# Designing a minibinder for HPr

Our target is the phosphocarrier protein HPr from Bacillota.

Target sequence: MIEKTIVIQLASGLHARPASDFVQLANKFKAEIYLQKGEKHVNAKSILSLLALAATKGSSVTLQCNGEDESLAVEMLSEFLNKQEDGERP

Starting binder: SYLSPREREELLVKQLAAFAEFVKNNSLEKSKGMARIFLGFLEDMREREGDRRKAELIGEAIKPVRKIIAAEGEKEKAKALAEFKRAAERYRKN

Predicted starting complex, target first:
């Protein structure tokens, strides 16, 4: 299991289209994937759970990945959360 | 993209079922709140759907979600939920 804390850089946070894309990316991996914000701990593979987290730009979230592809999952999902919309580096 | 068309279809089937279960097990007000969020997700999925038939089936699921948002009581919610379940099943079969 790997944990990583990320400050979300997505301009819209985890809402609407970014949330849909994040869920689709998370579903590429066999690892169990969770996001934590404060007391909320949600399954990142579920759109309903993810949207309930209400993570905005600047939110600090902890990404938890557990499974055979956990390292790649952490890398790709944290990179996603660090992206800025205009193509700037995270 | 991240998911193949088949993988996106499987994901959507799961999310439709999860939404139906949420509405069944939660109050009218919580169901309306989730329905507003889920509506945005469905509209995005329909917009990006390349298959005309599948896009139309997603549109059929959007209608009862809007009815849940507009529901004024549990009877209206239950009726809209039944309509949603039928639309979700049609999407799953196609």
């Amino acid at each position: 299991m790997i944990e990583k804390t990320i400050v979300i850089q997505l301009a819209s946070g985890l809402h609407a289209r970014p949330a849909s894309d994040f869920v689709q990316l998370a579903n590429k991996f066999k690892a169990e994937i969770y996001l934590q914000k404060g007391e909320k701990h949600v399954n990142a593979k579920s759109i309903l759970s993810l949207l309930a987290l209400a993570a905005t730009k600047g939110s600090s979230v902890t990404l938890q990945c557990n499974g055979e592809d956990e390292s790649l999952a952490v890398e790709m999902l944290s990179e996603f959360l660090n992206k800025q919309e205009d193509g700037e580096r995270p | 993209s991240y998911l193949s068309p088949r993988e996106r279809e499987e994901l959507l089937v799961k999310q439709l079922a999860a939404f139906a279960e949420f509405v069944k097990n939660n109050s009218l007000e919580k169901s309306k709140g989730m329905a507003r969020i889920f509506l945005g997700f469905l509209e995005d999925m329909r917009e990006r759907e390349g298959d005309r038939r599948k896009a139309e089936l997603i549109g059929e699921a959007i209608k009862p979600v809007r009815k849940i948002i507009a529901a004024e009581g549990e009877k209206e919610k239950a009726k809209a939920l039944a309509e949603f379940k039928r639309a979700a099943e049609r999407y799953r079969k196609n």

All structures and binding effects here are computed predictions that would need testing at the bench.

## Around the target's Lys28 and Arg17

Trial 1 puts E7W into the starting binder, our first template, as we'll call the best design so far. The variant ranks far worse. Glu7, in the binder's first helix, forms a salt bridge with the target's Lys28. Tryptophan is bulky and has no charge to offer that lysine, and with it the binder can no longer be placed reliably on HPr.

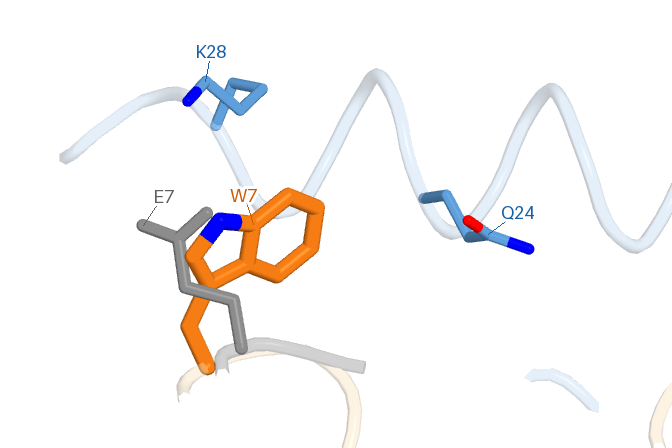
E7W, laid onto the template's pose near target Gln24 and Lys28, with the old side chain gray, the new one orange and target residues blue. These views use one predicted model apiece and draw its polar contacts as dashes; the text goes by what most predictions agree on, which may be fewer bonds.

Trial 2 pairs L3P with M34Q, and predicted affinity decreases sharply. Leu3, in the binder's opening loop, rests against target Gln24, Asn27 and Lys28, while Met34, in its second helix, touches target Leu48. Proline constrains the backbone and glutamine makes a greasy contact polar. Either could hurt, and the variant yields no dependable complex to inspect.

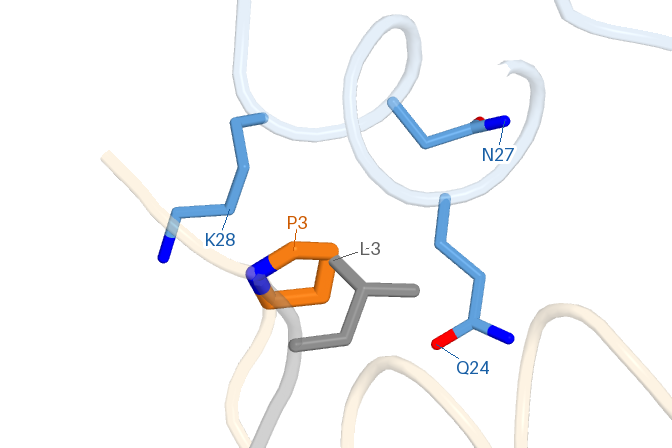
L3P, overlaid on the template's pose beside target Gln24, Asn27 and Lys28.

In trial 3, E7W and M34V together rank far worse. The binder gives up the acid facing target Lys28 and shortens the side chain reaching target Leu48, and its position becomes uncertain. Since E7W does similar damage alone, we learn little about the valine.

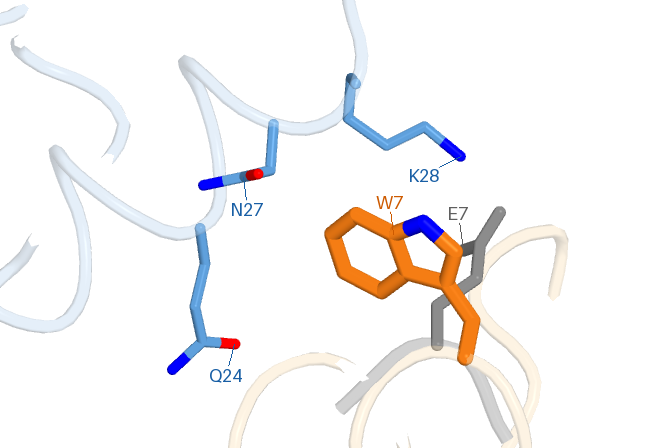
E7W from this pair, superimposed on the template's pose with target Gln24, Asn27 and Lys28.

Trial 4, R48K, leaves predicted binding about the same. Arg48, on the binder's second helix, makes a salt bridge with target Asp21, hydrogen-bonds to Ser20 and lies against Arg17 despite their shared positive charge. Lysine keeps the bridge and the nearby like charge but drops the rest, so those extra contacts seem dispensable. We keep the template.

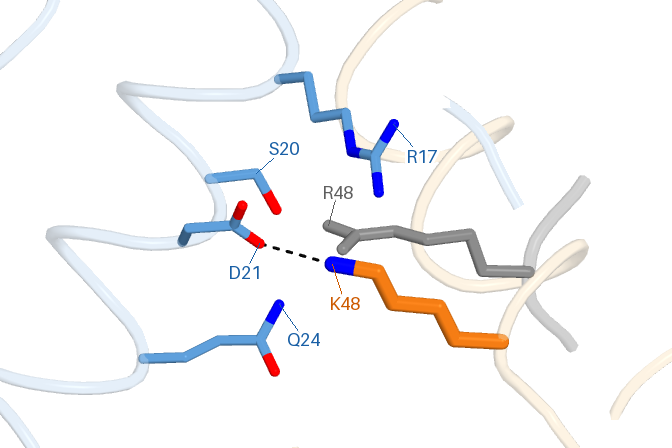
R48K among target Arg17, Ser20, Asp21 and Gln24.

With L3Y and R8L, trial 5 is predicted to bind much more weakly. Binder Leu3 and Arg8 both lean on target Gln24. Tyrosine may crowd that spot, and leucine may suit its polar surface poorly, but no trustworthy arrangement emerges and we can't divide the blame.

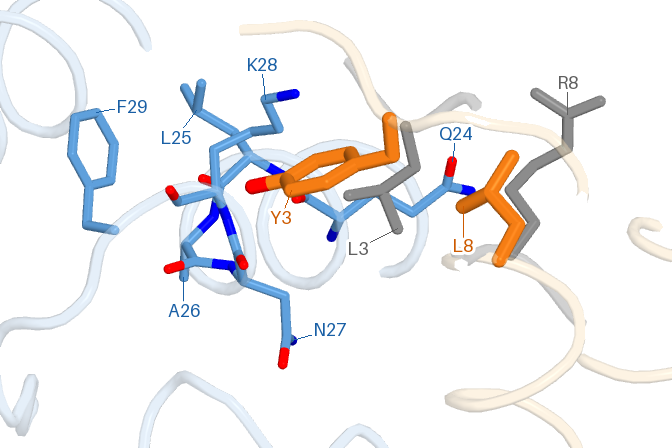
L3Y and R8L, laid onto the template's pose along target Gln24 through Phe29.

Trial 6 tries R48N, which is predicted to be harmless, though no improvement. The short asparagine makes no lasting contact with HPr, so even the bridge to target Asp21 goes. Perhaps removing a positive charge beside target Arg17 offsets that loss, as might a new hydrogen bond from binder Arg8 to target Gln24. The template retains arginine.

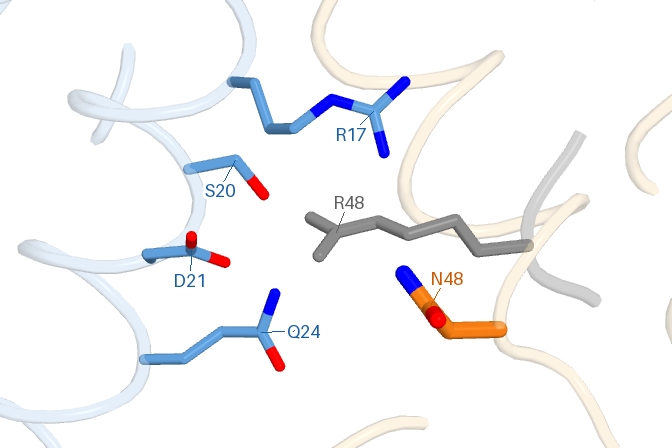
R48N with target Arg17, Ser20, Asp21 and Gln24.

Trial 7 combines L3A and M34H and ranks far worse. Alanine trims the side chain that meets target Gln24, Asn27 and Lys28, and histidine brings a polar ring to target Leu48. The docking is again unclear. Lost packing is a plausible cause, but neither position has been changed alone.

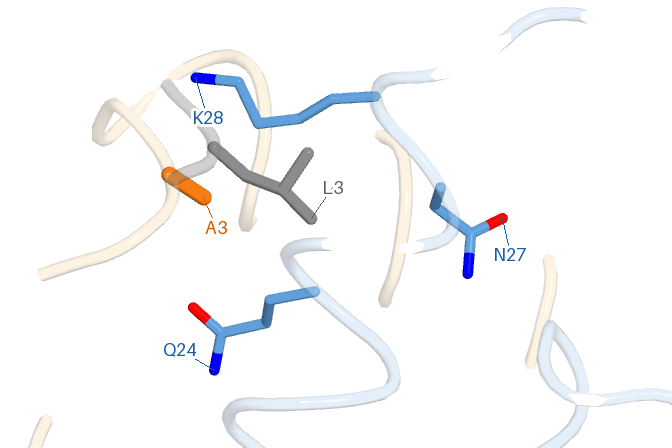
L3A near target Gln24, Asn27 and Lys28.

For trial 8 we have E47S, and the ranking hardly moves. Glu47, on the binder's second helix, forms a salt bridge with target Arg17, whereas serine has no steady partner. That bridge appears expendable, possibly because binder Asp44 also pairs with Arg17. The swap isn't carried forward.

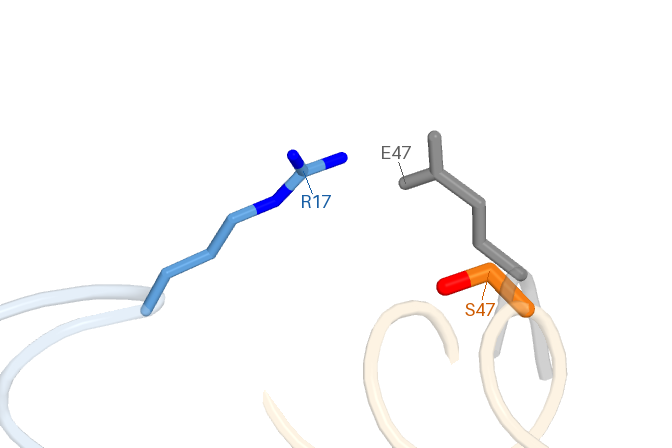
E47S opposite target Arg17.

Trial 9, E7K, is predicted to diminish binding. The acid that pairs with target Lys28 becomes another positive charge, and the binder finds no well-defined seat. Taken with the tryptophan result, this suggests that the current template depends on that salt bridge.

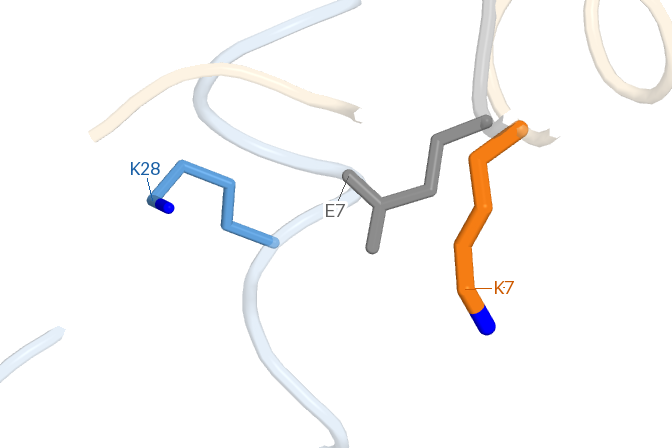
E7K facing target Lys28.

Trial 10 makes the swap D44E, and it ranks worse. Asp44, on the binder's second helix, bridges to target Arg17. Glutamate has the same charge and just one more methylene, yet the modelled complex becomes unreliable. We can infer that reach and geometry matter here as well as charge.

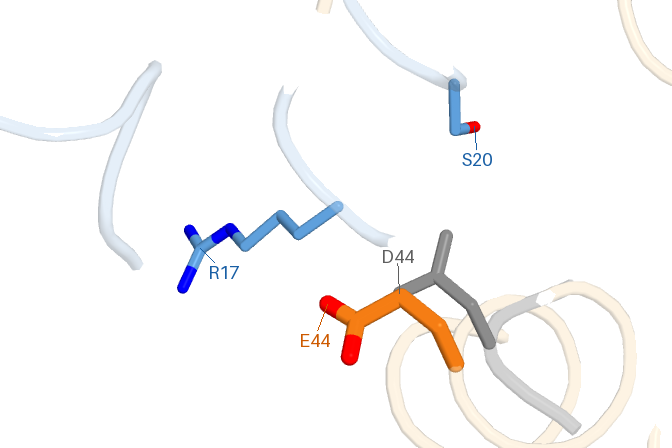
D44E beside target Arg17 and Ser20.

## The target's Ser46 to Leu51 stretch and its neighbours

Trial 11 introduces A18E, and predicted affinity increases greatly. Ala18, on the binder's first helix, only grazes target Leu48. Glutamate is long enough to lie against that leucine and hydrogen-bond to target Ser46, and binder Phe22 now meets Leu48 too. A carbon stem with a polar tip seems well matched to this border between greasy and polar surface.

Some contacts disappear, including the bridge from binder Glu7 to target Lys28 and the bond from binder Gln15 to the backbone of target Ile47. So a contact that seems important in one design can be absent from a higher-ranked one. This variant becomes the template.

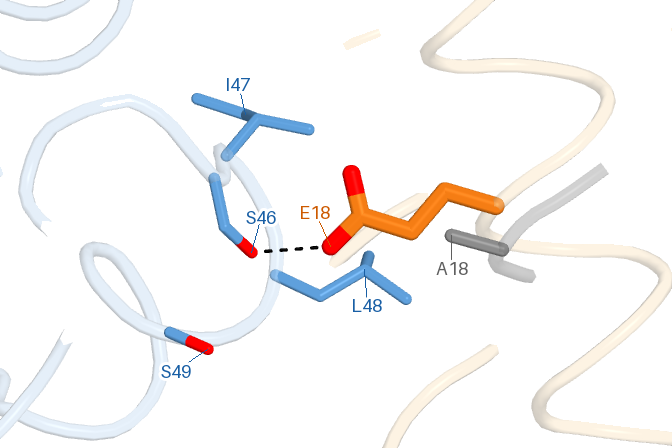
A18E alongside target Ser46, Ile47, Leu48 and Ser49.

Trial 12 adds F38V and R48P, a pair predicted to be very harmful. On the binder's second helix, Phe38 presses against target Leu48, which valine scarcely reaches. Proline loses Arg48's contacts with target Arg17 and Asp21. Asparagine sheds those harmlessly in trial 6, so the likelier causes are thinner hydrophobic packing, proline's tendency to disrupt a helix, or both.

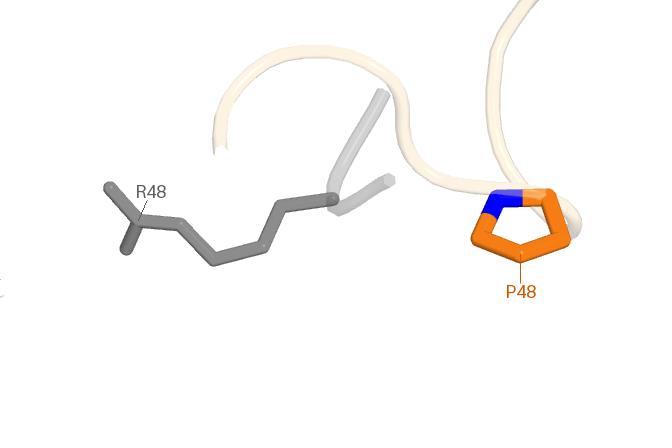
R48P, with the old binder laid onto the new pose and no target residue near enough to draw.

In trial 13, E9S and I37L are predicted to boost binding. Binder position 9 has no steady contact with HPr before or after, and position 37 touches target Leu51 either way. Elsewhere, binder Gln15 regains its bond to the backbone of target Ile47, while binder Phe19 and Phe38 pick up target Leu48 and Ile47, respectively. The helices may be settling more snugly, though we can't credit either swap alone. Both enter the template.

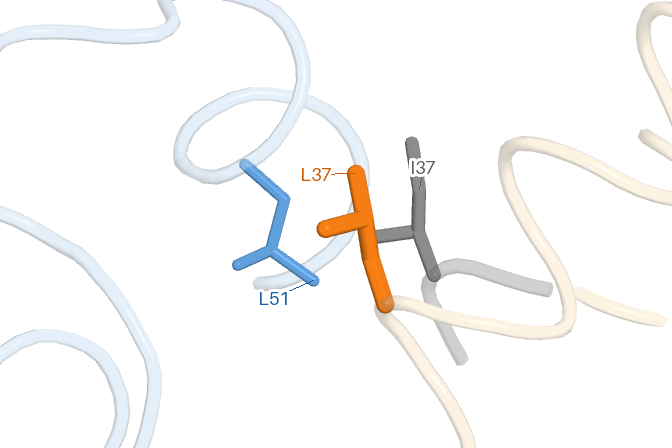
I37L against target Leu51.

Trial 14 brings F41N, and the variant is predicted to bind more tightly. Phe41, on the binder's second helix, sits against target Ser20 and Ile47. Asparagine still touches Ile47, and it also nestles against target Ala16 and hydrogen-bonds to its backbone. Binder Ser1 gains a bond to target Gln24, although others, including Gln15's, are lost. A small amide apparently serves this exposed backbone better than a ring does. Asn41 joins the template.

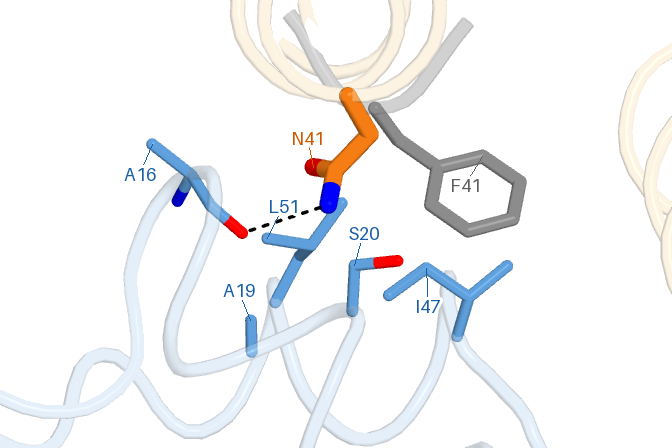
F41N amid target Ala16, Ala19, Ser20, Ile47 and Leu51.

## Along the target's Ala16 to Asn27 stretch

Trial 15 is L11F, and it ranks far worse. Leu11, on the binder's first helix, rests on target Gln24, but phenylalanine meets Asn27 instead. Across the interface, binder Asn41 loses its hold on target Ala16, and binder Met34 leaves target Leu51. The larger ring may be nudging the whole binder out of place.

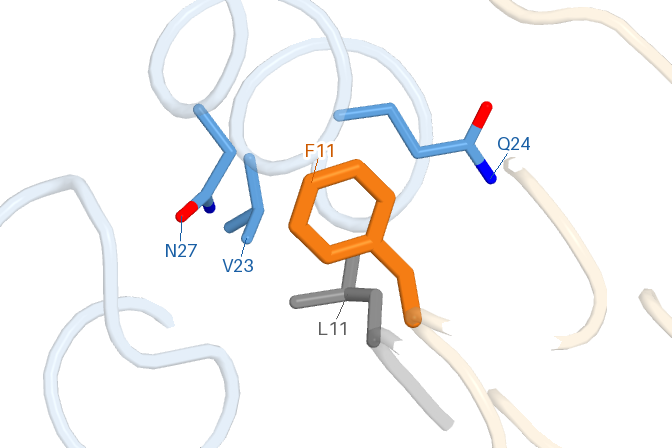
L11F near target Val23, Gln24 and Asn27.

Trial 16 couples L37F with R48P, and predicted affinity decreases steeply. Phenylalanine still touches target Leu51, while proline again gives up target Arg17 and Asp21. Binder Asn41 loses its backbone bond, and binder Asp44 trades its salt bridge with Arg17 for a bond to that residue's backbone. Proline could be distorting the second helix, but the bulkier ring could also displace it.

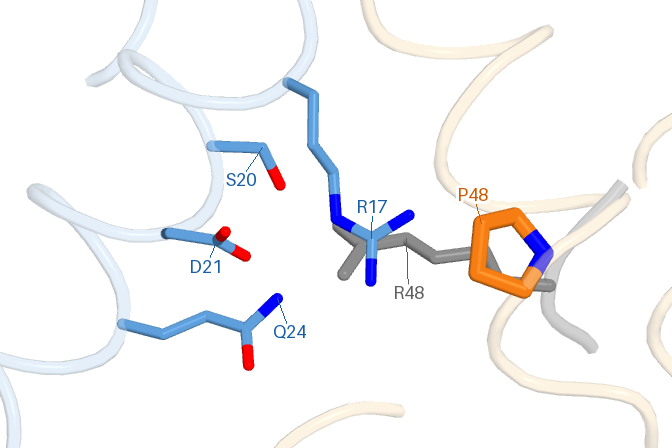
R48P with target Arg17, Ser20, Asp21 and Gln24.

The swap in trial 17, N41Y, is predicted to be harmful. Tyrosine lies against target Ser20 and Ile47, much as phenylalanine does, and forfeits the bond to the backbone of target Ala16. Both rings rank below asparagine, which suggests that the polar group needs to sit on a short side chain here.

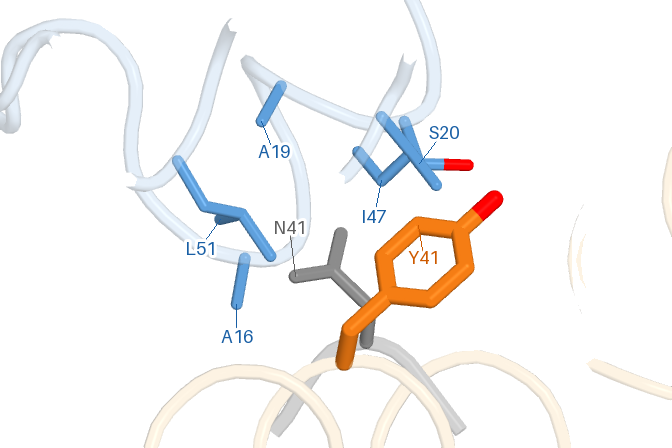
N41Y surrounded by target Ala16, Ala19, Ser20, Ile47 and Leu51.

Trial 18, L11Q, is predicted to bind far more weakly. Glutamine keeps touching target Gln24 and adds packing and a hydrogen bond with Asn27. Meanwhile binder Ser1 loses its bond to Gln24, and binder Tyr2 comes away from target Asp21 and Gln24. A new hydrogen bond is no guarantee of progress: as with phenylalanine, replacing this leucine seems to unsettle contacts elsewhere.

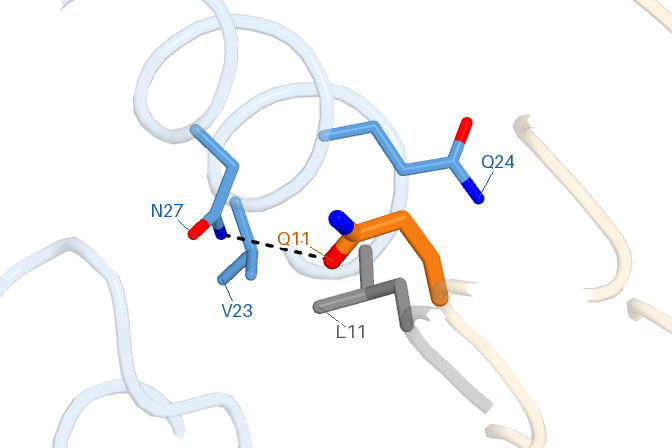
L11Q beside target Val23, Gln24 and Asn27.

## The whole interface

The best design overall comes from trial 14. It carries E9S, A18E, I37L and F41N, ranks far better than the start, and has a confidently predicted interface.

Final binder: SYLSPRERSELLVKQLAEFAEFVKNNSLEKSKGMARLFLGNLEDMREREGDRRKAELIGEAIKPVRKIIAAEGEKEKAKALAEFKRAAERYRKN

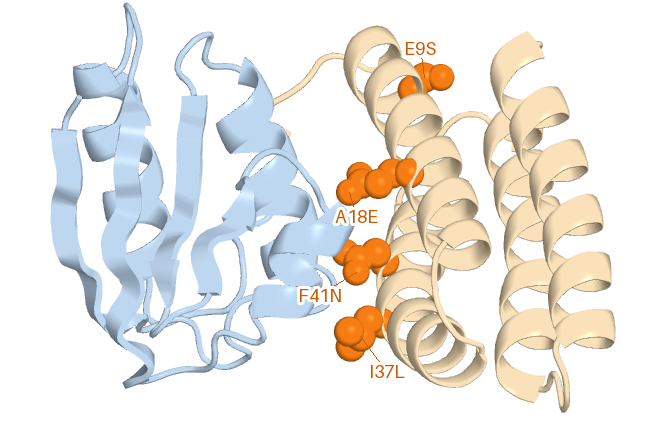
The final complex, with HPr pale blue, the binder pale orange and the side chains that differ from the start as orange spheres.

So what does HPr want from a binder? The predictions favor hydrophobic cover for its Leu48 and Leu51, supplied here by binder Phe19, Phe22, Met34, Leu37 and Phe38, although none of these is tested alone. Beside that patch they favor polar side chains of suitable length: glutamate at binder position 18 to reach target Ser46, and asparagine at 41 for the backbone of target Ala16. Single swaps support both.

Along the target's helix, they favor leucine at binder position 11 against Gln24 and aspartate at 44 against Arg17, with the binder's Tyr2 and Leu3 also packed around Gln24. The salt bridges from binder positions 47 and 48 look individually optional in the starting design. Glutamate at 7 is favored there, although its bridge is absent from the final complex.

The predictions argue against phenylalanine or glutamine at 11, aromatic rings at 41, a longer acid at 44, and tryptophan or lysine at 7. More tentatively, because the evidence comes from paired swaps, they also discourage proline at 48, a smaller side chain at 38, and replacing Leu3 or Met34.